# Fitting a minibinder to a Deinococcus kinase-domain protein

The target, a phosphoribulokinase/uridine kinase domain-containing protein from Deinococcus: MRPVQVVGIGGGSAAGKSTLARRVTARQSGAALLSLDDYFRTDREAGPFTAPDAAGVRHFDLNHPDAVDWSRVHAALEDHRRCGTALLIVEGTFALVSPDLRGRMTLRVFLAAPEDLRLERKAARNLAERGVPPEVTRRNHALSARPGFRQFVAGSAAHADLILNGEEDPDGNARILLERLR

The starting binder, 63 residues long: MLSEFSEKDIEEIAQMGLKEFIKALSRIKEKGREKGVDPSDINEFIFALIEMWIEYQDEKDKQ

Predicted structure:
């Protein structure tokens, strides 16, 4: 049985992780993609929770690593191992935050992008896809996404084998990543 | 390798724009690897630089 190559792509929301992951998988037949966004906990009454908003309400904090159901993530990795997946791309804001997950990676990648660019991209996407007004996205960023990035995500770049700039061409970044696997 | 950086050098790196900062971090990791520096010492140095960079960005955001 062949070992699975596992590539982790961490970085802030809207840094371009999902795009990069898709460009890598498009270049590698038999590659699979696991997005941590699909693995948030459903038992949300247990938290984690944001700080209170202007109305005093606390929300389930998707910008905290405890929001991820890590047992389901590890089960999915094991399923790929048993099924003989040759290359698995794990992408998500917290991909490099978990020591147990990091330890299973062949390559740890952090995709960096400026906060203002990430916020602009996130606001545009939320409006286009969900009709969320940009001011709502900006408020949530200040309440939750920025503190979560600062506390948990930014420092995880120190664990990366490769730091890439999300302002660059995603096809170029994909080629650099694949060269490091060889 | 880490003793090669003065306090002024560290401050200059921490004040870089993101593109230059990424290049600096990558160069530091590569040089440490080439010199056989313990990876954990390299990571601690990188972590400290990231924290300083974030603090600089926070100070700019208050203006």
């Amino acid at each position: 049985m062949r070992p699975v190559q596992v590539v982790g792509i961490g970085g802030g929301s809207a840094a371009g992780k999902s795009t990069l992951a898709r460009r890598v998988t498009a270049r590698q037949s038999g590659a699979a993609l696991l997005s941590l966004d699909d693995y948030f906990r459903t038992d949300r009454e247990a938290g984690p929770f944001t700080a209170p908003d202007a109305a005093g309400v606390r929300h389930f904090d998707l910008n905290h690593p405890d929001a991820v159901d890590w047992s389901r993530v590890h089960a999915a990795l094991e399923d790929h191992r048993r099924c003989g997946t040759a290359l698995l791309i794990v992408e998500g804001t917290f991909a490099l935050v978990s020591p147990d997950l990091r330890g299973r990676m062949t390559l740890r990648v952090f995709l960096a992008a400026p906060e203002d660019l990430r916020l602009e991209r996130k606001a545009a996407r939320n409006l286009a896809e969900r009709g969320v007004p940009p001011e709502v996205t900006r408020r949530n960023h200040a309440l939750s996404a920025r503190p979560g990035f600062r506390q948990f995500v930014a420092g995880s770049a120190a664990h990366a084998d490769l730091i890439l700039n999300g302002e660059e061409d995603p096809d170029g970044n994909a080629r650099i990543l694949l060269e490091r696997l060889r | 390798m880490l003793s090669e950086f003065s306090e002024k050098d560290i401050e200059e790196i921490a004040q870089m724009g993101l593109k230059e900062f990424i290049k600096a971090l990558s160069r530091i990791k590569e040089k440490g690897r080439e010199k056989g520096v313990d990876p954990s010492d390299i990571n601690e140095f990188i972590f400290a630089l990231i924290e300083m960079w974030i603090e600089y960005q926070d100070e700019k955001d208050k203006q």

The binder's second helix lies against target Ala112 to Pro114, Ile163 and Asn165. Its third helix crosses the small target residues Ala154, Gly155, Ala157 and Ala158, then reaches a charged patch around Glu115, Arg146 and Arg150. Residues numbered above 100 always belong to the target, and the lower numbers used here to the binder.

All structures and binding outcomes below are computed, not measured. Each variant is built on the best design so far, the incumbent, and compared with it.

## The third helix and its neighbours

Q: Binder Asp61 sits near the like-charged target Glu115. Does D61K enhance predicted affinity over the starting design?

A: Yes, and the variant becomes the incumbent. Lys61 forms salt bridges with Glu115 and Asp116. Turning repulsion into attraction probably outweighs its proximity to Arg146 and Arg150.

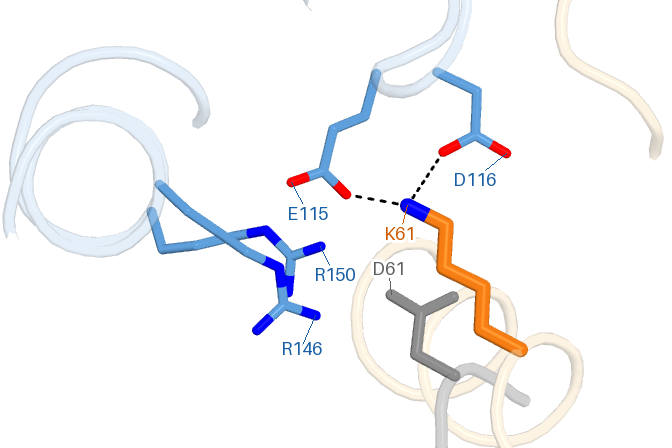
D61K, with the old side chain gray, the new one orange, and target Glu115, Asp116, Arg146 and Arg150 blue. Here and below, any dashes link polar atoms that lie close in one sampled model; only those that persist from model to model count as bonds in the text.

Q: Binder Ile46 rests against target Ala158. How does I46E compare with the incumbent in predicted affinity?

A: It falls far short, and no reliable bound arrangement emerges. A likely cause is the cost of stripping water from a carboxylate beside a nonpolar methyl group.

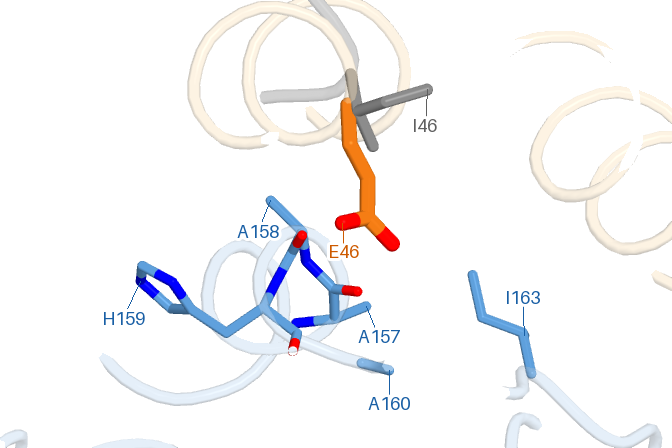
I46E, overlaid on the earlier pose, with target Ala157 to Ala160 and Ile163.

Q: Binder Ser26 grazes target Ile163, while Glu55 has no steady partner. Is a variant with S26N and E55D expected to be a better binder?

A: Yes, and both replacements are carried forward. Asn26 lies against Ile163 and hydrogen-bonds to its backbone, while Asp55 and the unchanged Glu51 gain salt bridges with Arg150. Either replacement, or both, could explain the gain.

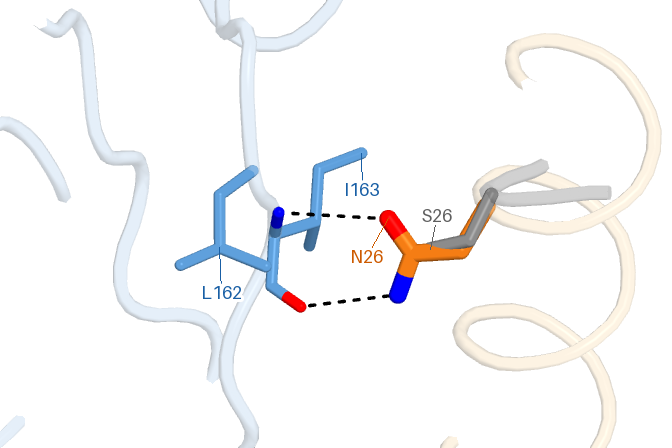
S26N beside target Leu162 and Ile163.

Q: Binder Phe47 covers target Gly155. Give a verdict on F47Y: tighter, looser or the same predicted binding?

A: About the same, so Phe47 stays. Tyrosine also covers Gly155, suggesting that either flat ring suits the surface a glycine leaves open.

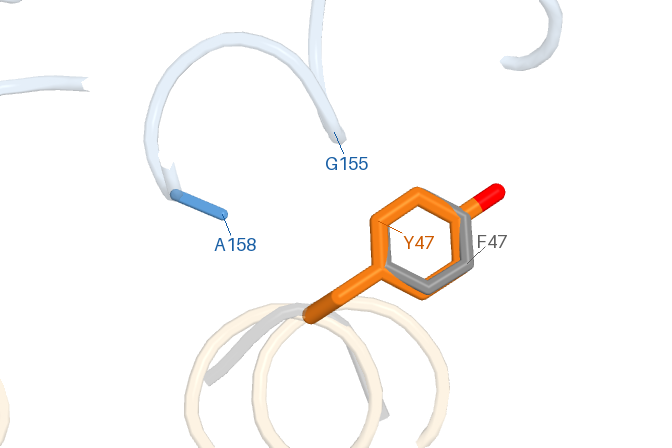
F47Y beside target Gly155 and Ala158.

## The nonpolar contacts

Q: Binder Ile50 meets target Ala154 and Ala157. Does I50M enhance modelled affinity?

A: No, it is greatly diminished. Met50 touches the same alanines, and binder Asp58 now lies near the like-charged Glu115. These contacts leave the size of the loss unexplained, though flexible methionine may fit less snugly than branched isoleucine.

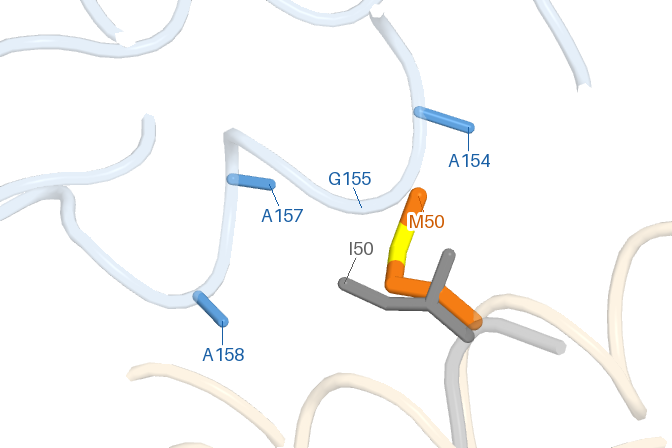
I50M with target Ala154, Gly155, Ala157 and Ala158.

Q: Binder Ile22 nestles among target Ala112, Ile163 and Asn165. How does I22M compare in predicted affinity?

A: It falls far below the incumbent. Met22 keeps those neighbours, but the salt bridge from Glu51 to Arg150 disappears. The longer side chain may shift how the binder sits.

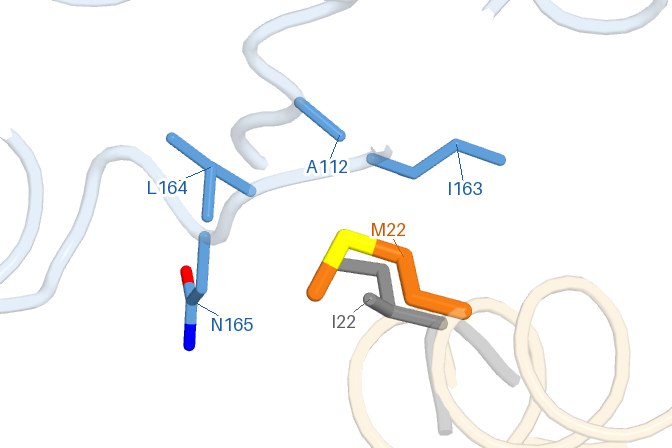
I22M with target Ala112 and Ile163 to Asn165.

## Around target Arg150

Q: Binder Asp55 forms a salt bridge with target Arg150. Is D55N predicted to make a better binder?

A: No, the two are on par, and Asp55 stays. Asn55 has no steady target contact, and the Glu51 bridge also goes. Both bridges thus seem dispensable, which points indirectly to Asn26 as the source of the earlier joint gain.

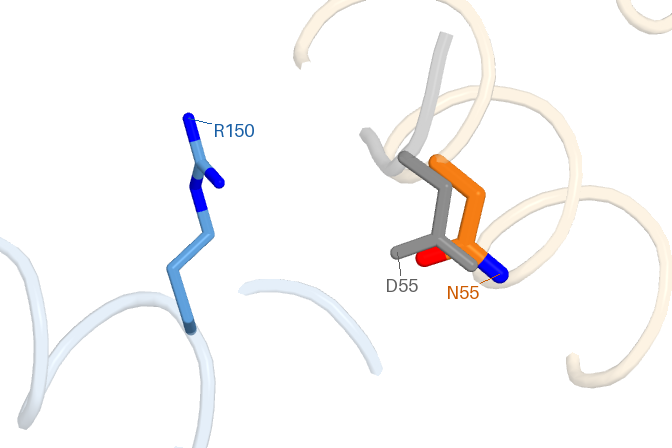
D55N beside target Arg150.

Q: Binder Glu51 also pairs with target Arg150. With E51Q, is computed binding tighter, looser or the same?

A: Much the same, and Glu51 is retained. Gln51 gives up the bridge and only brushes Gly155. Surface salt bridges often add little because water competes for both partners, which may apply here.

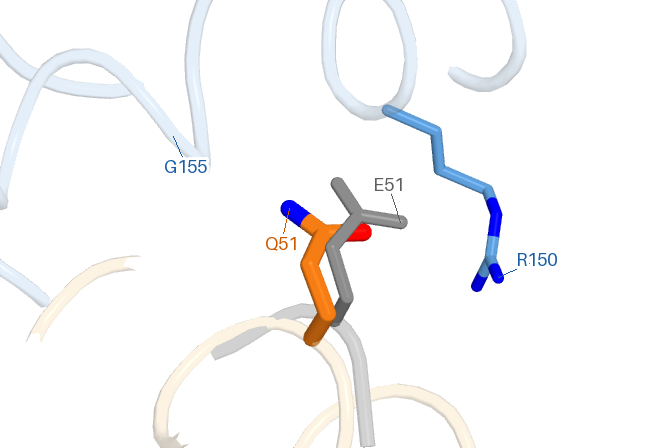
E51Q with target Arg150 and Gly155.

Q: Binder Ile54 leans on target Arg150. Does I54E show enhanced predicted affinity?

A: Yes, and this is the new incumbent. Glu54 still lies along Arg150 and also reaches Ala154. No salt bridge is seen, but its methylene groups may preserve the fit while its negative charge complements the arginine's surroundings.

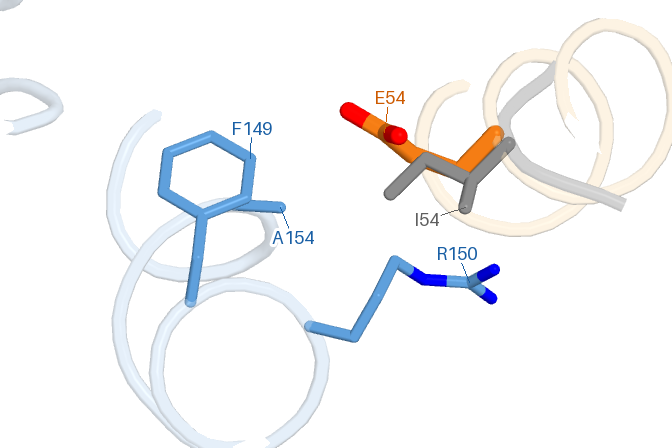
I54E with target Phe149, Arg150 and Ala154.

## Along the second helix

Q: Binder Leu18 contacts target Ala112, Ala113 and Pro114, and Leu25 contacts Ile163. How does the variant with L18M and L25M compare in expected affinity?

A: It matches the incumbent closely, and the leucines remain. Both methionines keep the same partners, so these positions appear to accept similar nonpolar bulk, at least when replaced together.

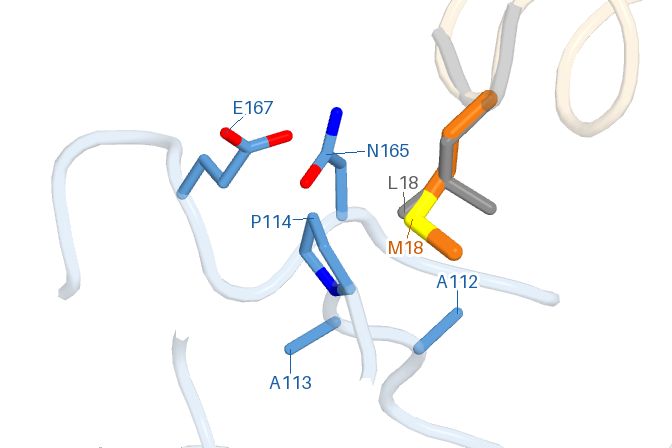
L18M with target Ala112 to Pro114, Asn165 and Glu167.

Q: Binder Ile22 still sits against target Ala112, Ile163 and Asn165. Is the I22L version predicted to be a better binder?

A: No, it is a poorer one. Leu22 has the same partners, so contacts alone do not explain this. Leucine matches isoleucine in size but branches farther from the backbone, suggesting that the site is sensitive to shape.

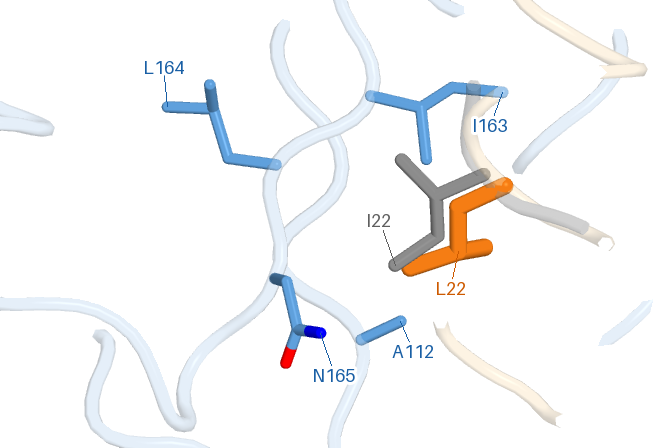
I22L with target Ala112 and Ile163 to Asn165.

Q: Binder Lys29 hydrogen-bonds to the backbone of target Ala158. What is the predicted verdict on K29E: tighter, looser or the same?

A: Much looser, with no dependable placement of the binder. Glutamate cannot donate a hydrogen bond to a backbone carbonyl, and its charge may be unwelcome near target Asp161.

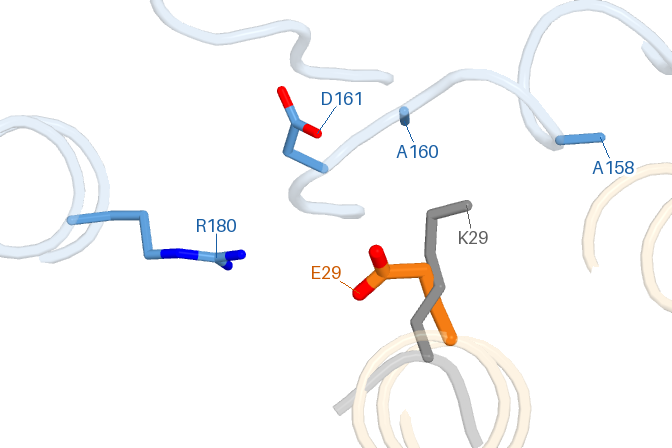
K29E with target Ala158, Ala160, Asp161 and Arg180.

## Across both contact helices

Q: Binder Ile22 touches target Ala112, Ile163 and Asn165, while Asp58 bridges to Arg146 and Arg150 near Glu115. Do I22A and D58E together enhance predicted affinity?

A: No, it is sharply diminished. Ala22 scarcely reaches Ile163, Glu58 only skims the arginines, and Ile50 gains contact with Gly155. Lost nonpolar contact and lost salt bridges are both plausible causes, which this variant cannot separate.

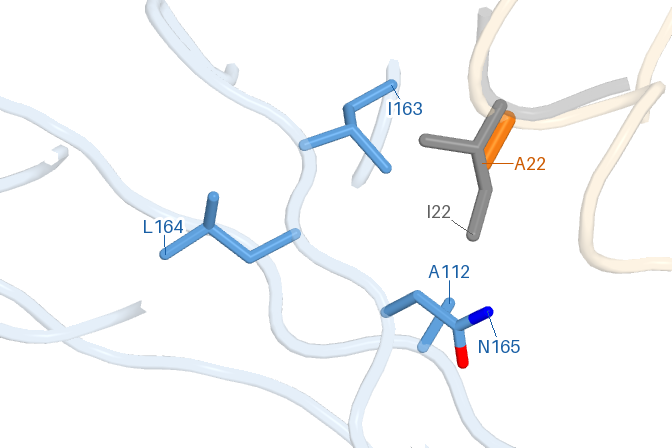
I22A with target Ala112 and Ile163 to Asn165.

Q: K29W replaces the binder lysine that bonds to the backbone of target Ala158. How does it compare in modelled affinity?

A: It falls far short, and the bound structure is uncertain. A bulky, rigid ring probably cannot reproduce lysine's reach to the backbone. Losing that hydrogen bond would account for both the tryptophan and glutamate results.

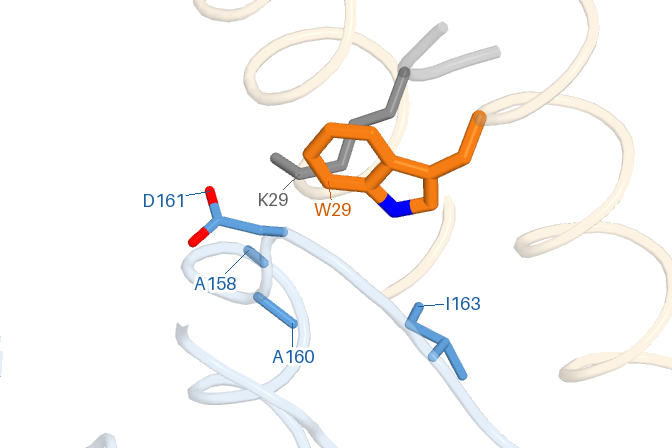
K29W with target Ala158, Ala160, Asp161 and Ile163.

Q: Binder Leu18 spans target Ala112, Ala113 and Pro114. Is L18A expected to give a better binder?

A: No, a far poorer one. Ala18 makes only glancing contact with Pro114, and Ile50 loses a contact it has with Ala158 in the incumbent. Given the tolerance for methionine, nonpolar bulk seems to be what position 18 needs.

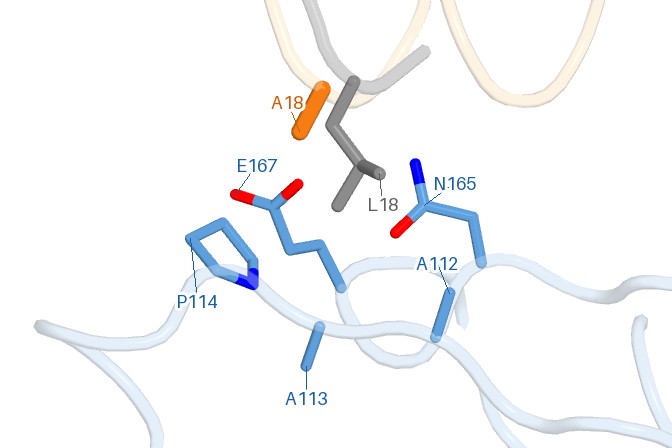
L18A with target Ala112 to Pro114, Asn165 and Glu167.

Q: Binder Asp58 pairs with target Arg146 and Arg150, close to Glu115. With D58E alone, is predicted binding tighter, looser or the same?

A: About the same, so Asp58 stays. Glu58 keeps the Arg150 bridge, and losing the Arg146 attraction may be offset by escaping Glu115. This implicates I22A in the earlier paired loss.

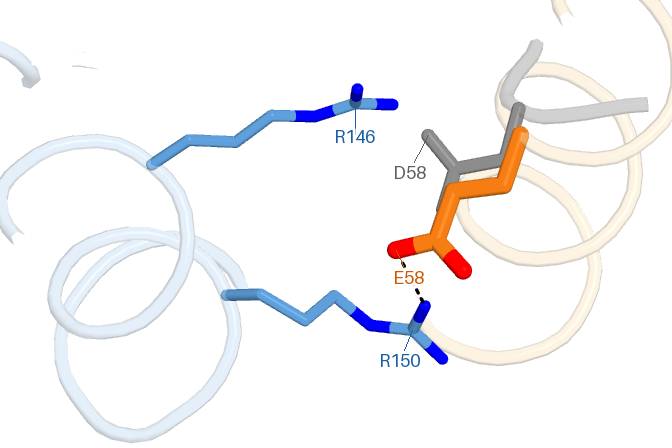
D58E with target Arg146 and Arg150.

Q: Binder Ile22 fits against target Ala112, Ile163 and Asn165, and Phe47 lies over Gly155. Do I22A and F47Q together enhance computed affinity?

A: No, it is greatly diminished, and no trustworthy complex emerges. Removing nonpolar surface from both helices is the likely cause. Since I22A is already suspect, the effect of F47Q remains unknown.

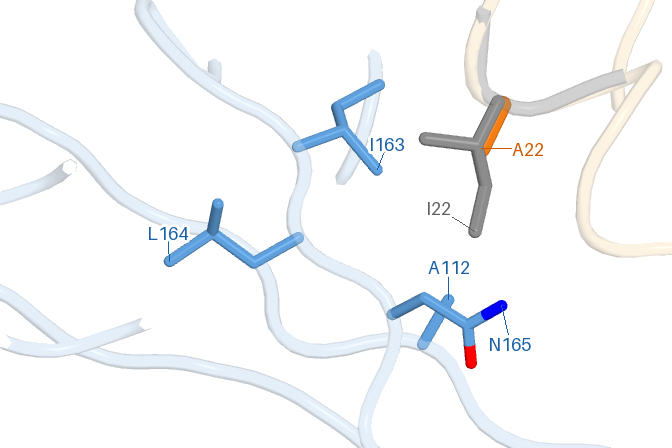
I22A, overlaid on the earlier pose, with target Ala112 and Ile163 to Asn165.

## The whole interface

The best design carries S26N, I54E, E55D and D61K: MLSEFSEKDIEEIAQMGLKEFIKALNRIKEKGREKGVDPSDINEFIFALIEMWEDYQDEKKKQ

It is predicted to bind far better than the starting design, with a confidently modelled interface.

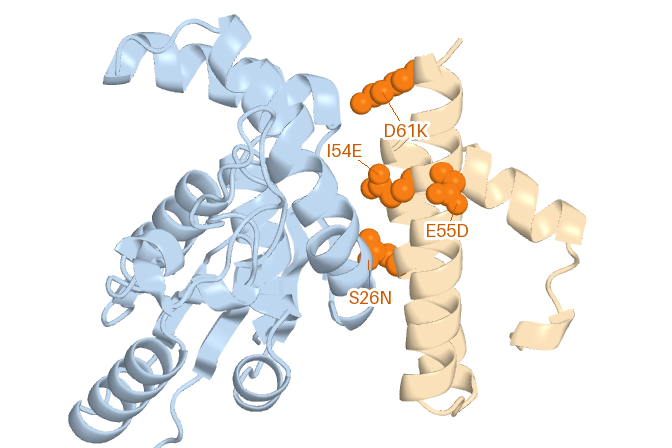
The final complex, with the target pale blue, the binder pale orange and side chains that differ from the start as orange spheres.

The predictions favor a closely fitted nonpolar centre. Binder positions 22 and 50 prefer isoleucine: methionine is very costly at either, and even leucine is worse at 22. Position 18 needs a sizeable nonpolar side chain, and methionines are tolerated together at 18 and 25. Position 46 does far better with isoleucine than glutamate, while 47 accepts phenylalanine or tyrosine.

Beside this centre, they favor hydrogen bonds to the target backbone, from Lys29 to Ala158 and probably from Asn26 to Ile163. At the charged patch, they favor Glu54 against target Arg150 and Lys61 near target Glu115, while positions 51, 55 and 58 tolerate conservative replacements. The changes to avoid are shrinking positions 18 or 22, reshaping the isoleucines at 22 and 50, placing an acid against target Ala158, and trading Lys29 for an acidic or bulky aromatic residue.